Scientist: An arginine stands among glycines, isoleucines and leucines on a helix of our target, the RsbT antagonist protein RsbS. What does a nanobody need to bind there?

The target sequence is: MDRIPILRMGAILLVTIQVEMHDQTALQLQDDLASRIVDTGASGVLIDISALTMVDSFIGRMLIGISGISRLLDAQTVVVGIQPAVAITLVELGLSLDGVRTALNVERGMQILQAADKGRPIGR

The starting nanobody, numbered sequentially rather than by an antibody scheme, is: QLQLVESGGGLVQAGGSMRLSCAASRNIDYDIVGWHRQAPGKQRELVAKILNSVTKYADSVKGRFTISRDNTKNTVYLQMNSLKVEDTAVYYCAADPYLGKKKYWGQGTQVTVSS

Colleague: Every structure and outcome here is computed, and none is measured. The starting nanobody has no reliably predicted position on the target. Each candidate is compared with the parent, the best design so far.

Scientist: What does Tyr98→Ile do in the binder's CDR3 loop?

Colleague: It is predicted to be very helpful, and this candidate becomes the parent. A defined complex appears, with Ile98 against the target's Ile64 and Gly68 and its backbone hydrogen-bonded to the target's Arg71. Glycine leaves a shallow hollow on a helix, which probably suits isoleucine better than a broad ring.

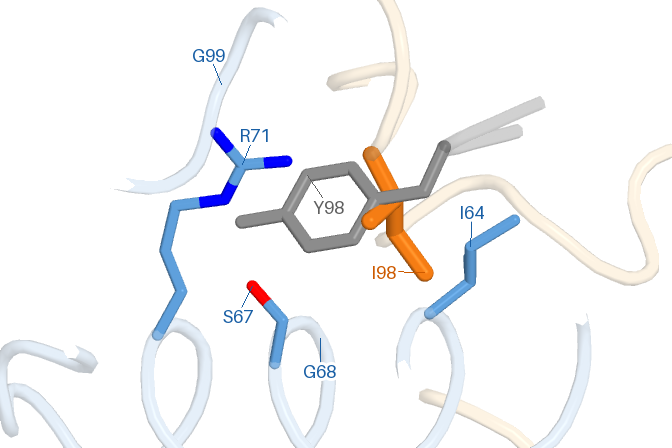
Tyr98→Ile is shown with the old side chain gray, the new one orange, and target residues including Ile64, Gly68 and Arg71 blue. Here and below, any dashes link polar atoms that lie close in one sampled model; some don't hold up in repeat predictions, and the text doesn't count them.

Scientist: How about Ile32→Thr in CDR1 with Leu99→Tyr in CDR3?

Colleague: That is expected to be a much weaker binder. In the parent, Ile32 rests on the target's Arg71 and Leu72, and Leu99 on its Ile64. The candidate has no dependable placement. Either added polarity at 32 or added bulk at 99 could be responsible.

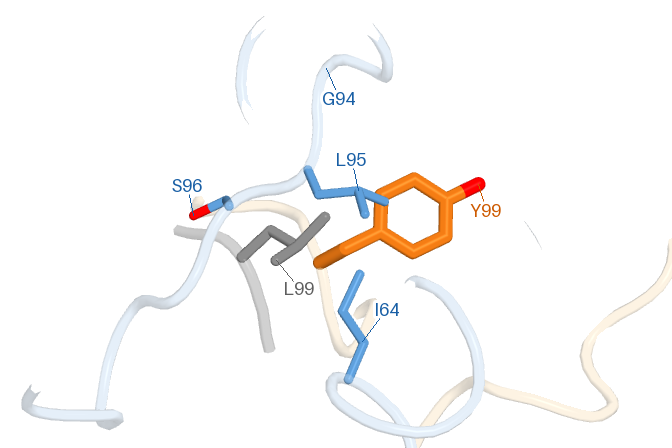
Leu99→Tyr is shown near target Ile64, Leu95 and Ser96.

Scientist: And Asn52→Asp with Lys56→Ile, both in CDR2?

Colleague: The pair is predicted to be very harmful, leaving no convincing complex. The parent's Asn52 only grazes target Gln30, but Lys56 forms a salt bridge with target Asp74. Isoleucine cannot replace that charge, a plausible cause, though the new aspartate may contribute.

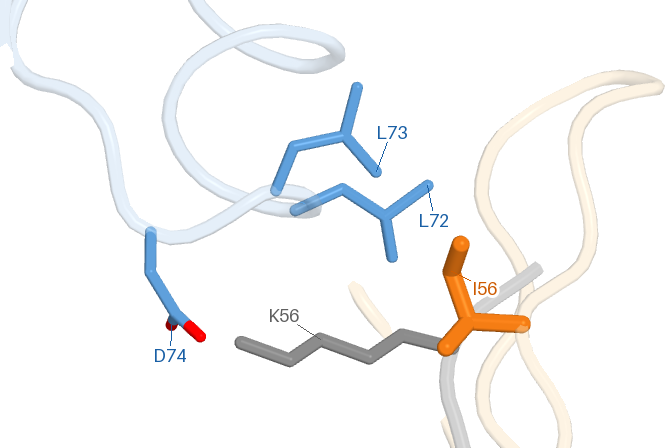
Lys56→Ile is shown beside target Leu72, Leu73 and Asp74.

Scientist: What about Lys56→Arg, with Gly100→Asn in CDR3?

Colleague: A weaker binder is expected. Arg56 keeps the bridge to target Asp74, and Asn100 brushes target Arg71 where glycine has no lasting contact. However, binder Tyr30 leaves target Ile64, binder Val54 leaves target Ala34, and binder Lys49 loses its hydrogen bond to the target's Leu72 backbone. Either swap may disturb the surrounding fit.

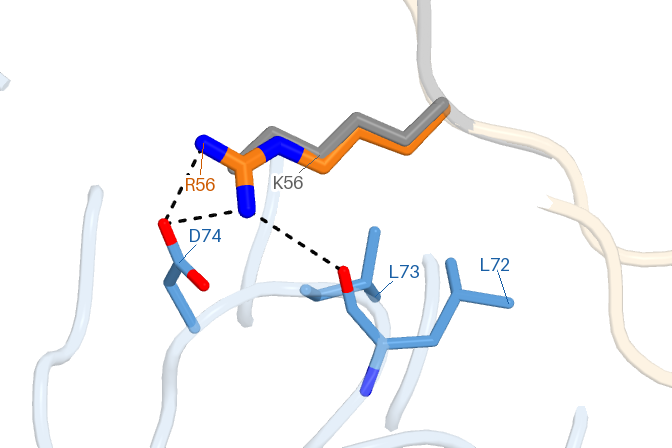
Lys56→Arg is shown with target Leu72, Leu73 and Asp74.

Scientist: What happens with Tyr30→Leu in CDR1 and Asn52→Leu?

Colleague: This candidate is expected to be a stronger binder and takes over as parent. Leu30 covers target Arg61 and Ile64, as tyrosine does. Leu52 trades asparagine's glancing contact for packing on target Gly65 and Ile69, a nonpolar patch that plausibly favors leucine, though neither swap is tested alone. Binder Ser53 gains a hydrogen bond to target Asp31, and binder Asp96 a salt bridge to target Arg71, while binder Lys49 loses its bridge to target Asp74.

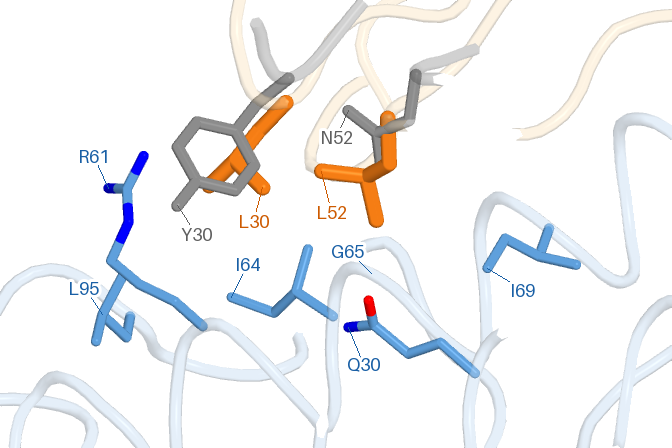
Tyr30→Leu and Asn52→Leu are shown with target Arg61, Ile64, Gly65 and Ile69.

Scientist: And Leu52→Tyr with Gly100→Asp?

Colleague: Together they are predicted to be harmful. Tyr52 retains leucine's contacts with target Gly65 and Ile69 and adds target Gln30. Asp100 skims target Arg71, as glycine does, but no longer target Gly99. These contacts don't explain the decline.

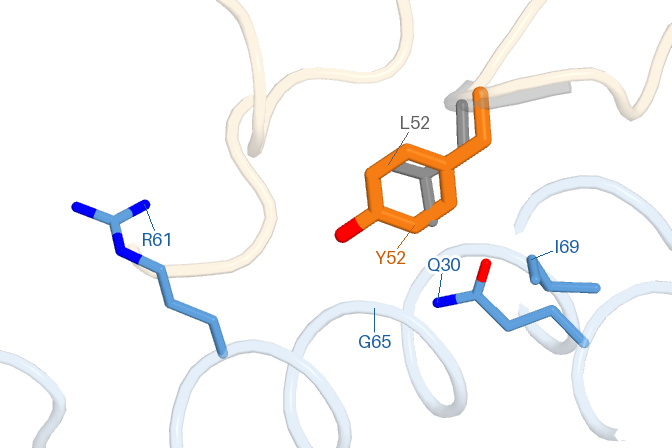
Leu52→Tyr is shown among target Gln30, Gly65 and Ile69.

Scientist: How do Ser53→Leu in CDR2 and Asp96→His in CDR3 fare?

Colleague: A far weaker binder is expected. Leu53 loses serine's hydrogen bond to target Asp31 and finds no steady partner, while His96 hardly reaches target Arg71, ending that salt bridge. Losing either polar link could matter.

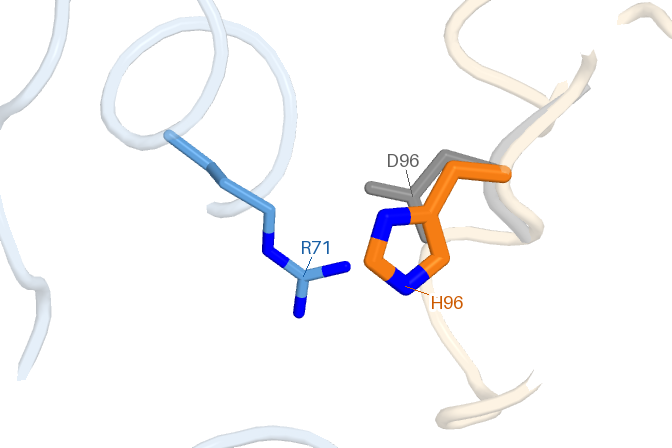
Asp96→His is shown beside target Arg71.

Scientist: What does Lys49→Val do alone in CDR2?

Colleague: It is predicted to be very harmful, and the binder can no longer be placed reliably. Lys49 lies against target Leu72 and hydrogen-bonds to its backbone. Valine's side chain cannot donate that bond and is probably too short to reproduce the packing.

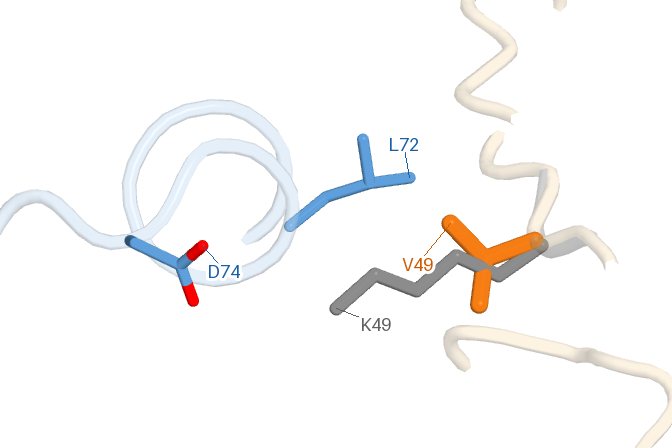
Lys49→Val is laid onto the parent's pose near target Leu72 and Asp74.

Scientist: What about Val54→Ile and Lys56→Phe in the same loop?

Colleague: That candidate is expected to be a weaker binder. Val54 touches the target's Ala34, Ile69 and Leu73, whereas isoleucine keeps only the first two. Phe56 exchanges the salt bridge to target Asp74 for a faint touch on target Leu72, so the extra hydrophobic bulk seems a poor substitute.

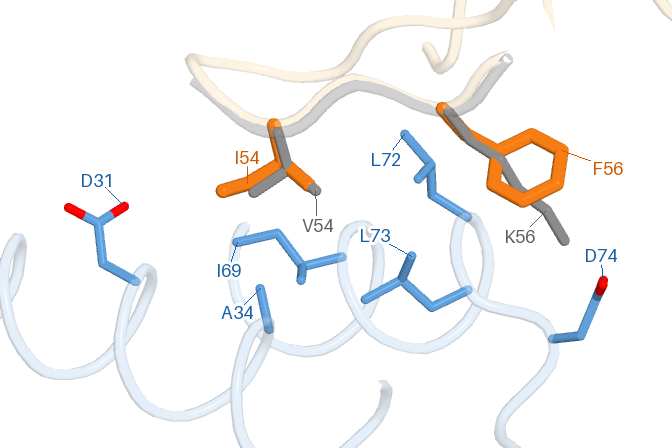
Val54→Ile and Lys56→Phe are shown with target Ala34, Ile69, Leu73 and Asp74.

Scientist: And Leu52→Asn with Ile98→Phe?

Colleague: The combination is predicted to be very harmful. Asn52 gives up target Gly65 and Ile69 for a hydrogen bond to target Gln30. Phe98 spreads beyond the target's Ile64 and Gly68 onto Ser67, Arg71 and Val100, but loses the backbone hydrogen bond to Arg71. Binder Lys49 regains its bridge to target Asp74. Touching more residues evidently need not mean fitting better.

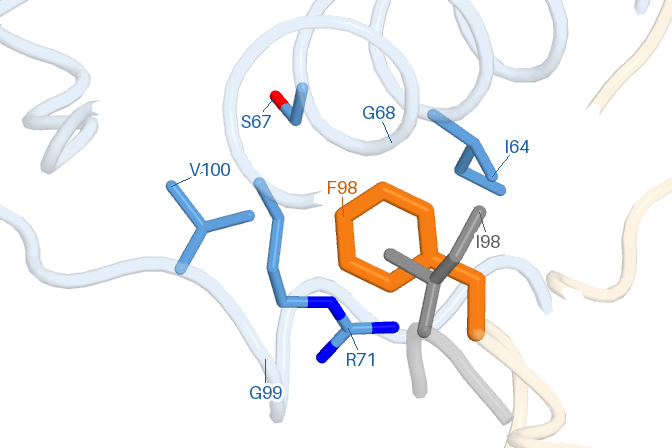
Ile98→Phe is shown against target Ile64, Ser67, Gly68, Arg71 and Val100.

Scientist: What comes of Leu30→Gln and Ile32→Gln?

Colleague: A much weaker binder is expected, and its pose shifts. Binder position 30 lets go of target Arg61 and Ile64, while position 32 keeps target Leu72 but loses Arg71. CDR2 contacts rearrange too. Polar amides probably cover this helix face less well than hydrocarbon side chains.

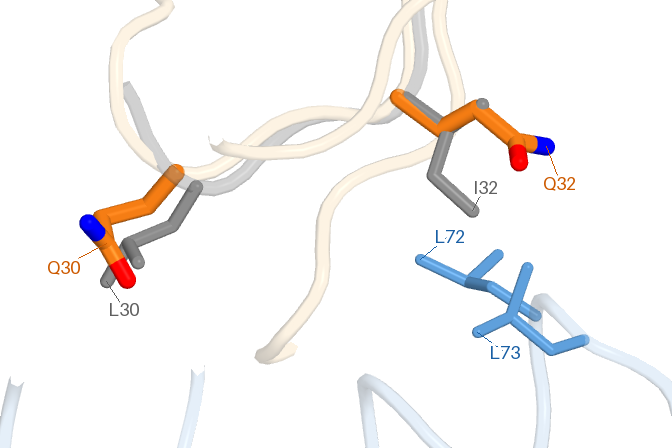
Leu30→Gln and Ile32→Gln are shown with target Leu72 and Leu73, the parent laid onto the new pose.

Scientist: How about Asp29→Glu in CDR1 with Leu51→Phe in CDR2?

Colleague: They are predicted to be harmless but no improvement, so the parent stays. Either acid bridges to target Arg61. Phe51 adds the target's Gly65 and Leu72 to leucine's contacts with Gly68 and Ile69. Gains and losses elsewhere may cancel: binder Lys49 recovers target Asp74, for example, while binder Ser53 loses target Asp31.

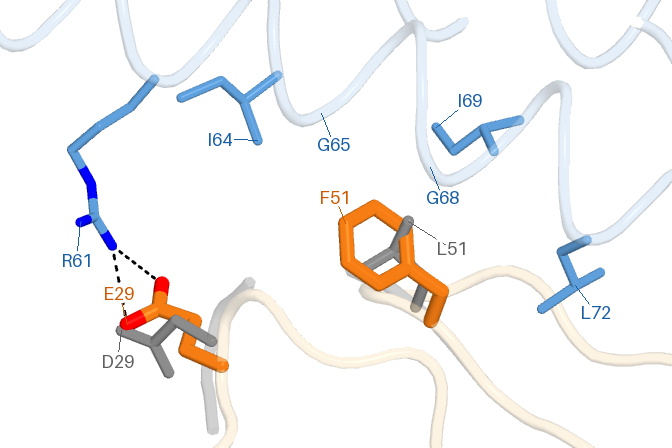
Asp29→Glu and Leu51→Phe are shown with target Arg61, Gly68, Ile69 and Leu72.

Scientist: And Leu99→Val with Gly100→Thr?

Colleague: These are predicted to be helpful, and both carry into the new parent. Where Leu99 meets only target Ile64, Val99 also contacts target Leu95, and its backbone hydrogen-bonds to the target's Ser96 and Gly99. Thr100, like glycine, makes only marginal contact, so my inference is that the shorter valine lets CDR3 settle against the target loop. Binder Ile32 also gains target Gly68 and binder Lys49 bridges to target Asp74, although binder Pro97 loses a backbone hydrogen bond to target Arg71.

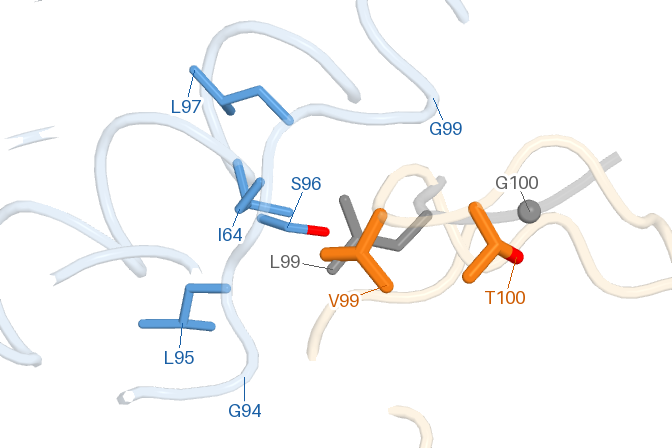
Leu99→Val and Gly100→Thr are shown by target Ile64, Leu95, Ser96 and Gly99.

Scientist: What about Ile50→Tyr in CDR2 with Thr100→Leu?

Colleague: The pair is predicted to be neutral, and the parent is kept. Before and after, position 50 merely brushes target Leu72, and position 100 target Gly99. Neither side chain appears to carry much of the interface.

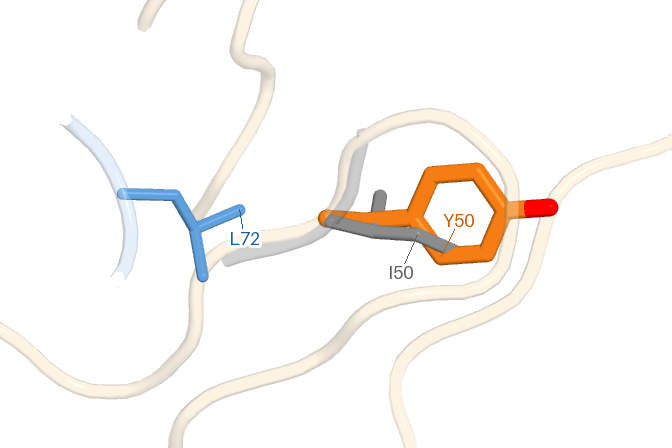
Ile50→Tyr is shown next to target Leu72.

Scientist: How do Leu30→Phe and Ile98→Tyr fare?

Colleague: They are predicted to be very harmful. Phe30 keeps target Arg61 and Ile64 and adds Gly65. Tyr98 holds target Ile64 but loses Gly68 and the parent's backbone hydrogen bond to target Gly99. Binder Ile32, Lys49 and Val99 lose contacts too. The ring at 98 is the likelier culprit, given the effect of Tyr98→Ile alone.

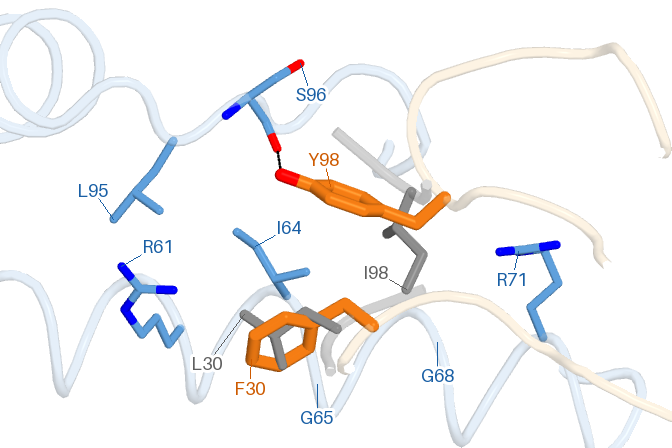
Leu30→Phe and Ile98→Tyr are shown with target Arg61, Ile64, Gly65 and Gly68.

Scientist: And Lys56→His with Val99→Leu?

Colleague: This is expected to be a far weaker binder. His56 loses the bridge to target Asp74, only skimming target Leu72 and Leu73. Leu99 keeps target Ile64 but drops valine's links to the target loop. New bonds from binder Asp29 and Pro97 to the target's arginines apparently cannot compensate.

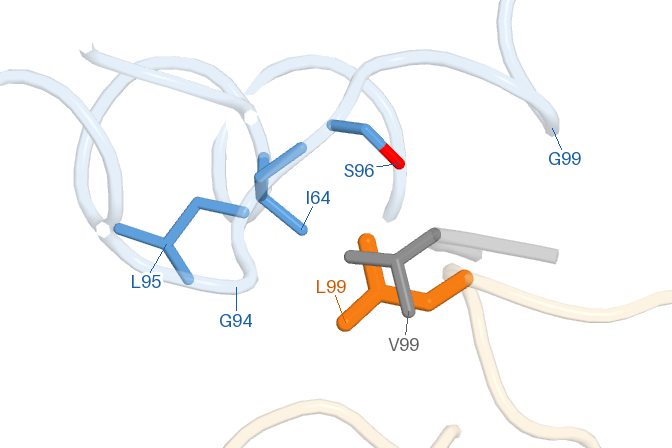
Val99→Leu is shown near target Ile64, Leu95, Ser96 and Gly99.

Scientist: What about Leu52→Asn with Lys101→Glu in CDR3?

Colleague: A much weaker binder is expected. Asn52 replaces packing on target Gly65 with a hydrogen bond to target Gln30. Lys101 lies against target Asp98, whereas Glu101 has no stable contact, perhaps because like charges repel. The two effects cannot be separated here.

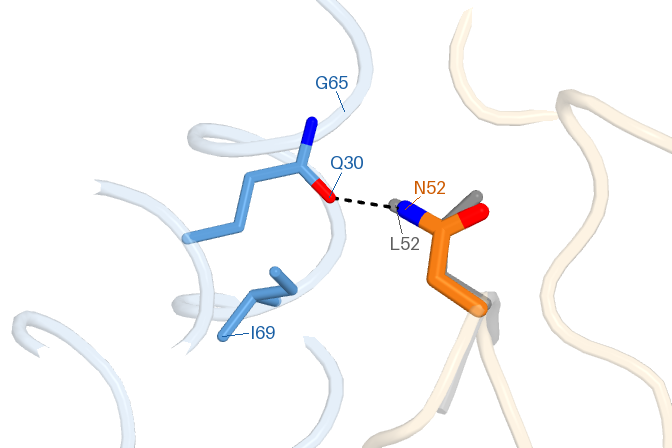
Leu52→Asn is shown with target Gln30, Gly65 and Ile69.

Scientist: Which design comes out best?

Colleague: The one carrying Tyr30→Leu, Asn52→Leu, Tyr98→Ile, Leu99→Val and Gly100→Thr. It has a confidently modelled interface and is expected to be a far stronger binder than the start.

Its sequence is: QLQLVESGGGLVQAGGSMRLSCAASRNIDLDIVGWHRQAPGKQRELVAKILLSVTKYADSVKGRFTISRDNTKNTVYLQMNSLKVEDTAVYYCAADPIVTKKKYWGQGTQVTVSS

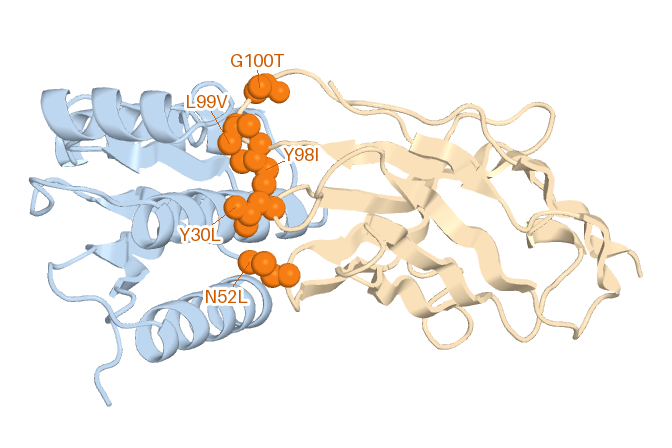
The final complex is shown with the target pale blue, the binder pale orange and side chains that differ from the start as orange spheres.

Scientist: So what does this target want from a binder?

Colleague: The predictions favor aliphatic side chains over the target helix from Arg61 to Leu73, supplied by binder Leu30, Ile32, Leu51, Leu52, Val54 and especially Ile98. Binder Val99 extends that surface and, with Ile98, makes backbone hydrogen bonds to the neighboring target loop. Around this core they favor complementary charges: binder Lys49 and Lys56 at target Asp74, binder Asp96 at target Arg71, and binder Lys101 near target Asp98. Lys49 also holds the target's Leu72 backbone.

Binder positions 29, 50 and 51 appear to tolerate the larger residues tried. The clearest things to avoid are a ring at 98 and valine in place of Lys49. With less certainty, since the swaps come in pairs, the predictions also disfavor polar replacements for the aliphatic residues at 30, 32 and 52, side chains larger than valine at 99, and removing or reversing those complementary charges.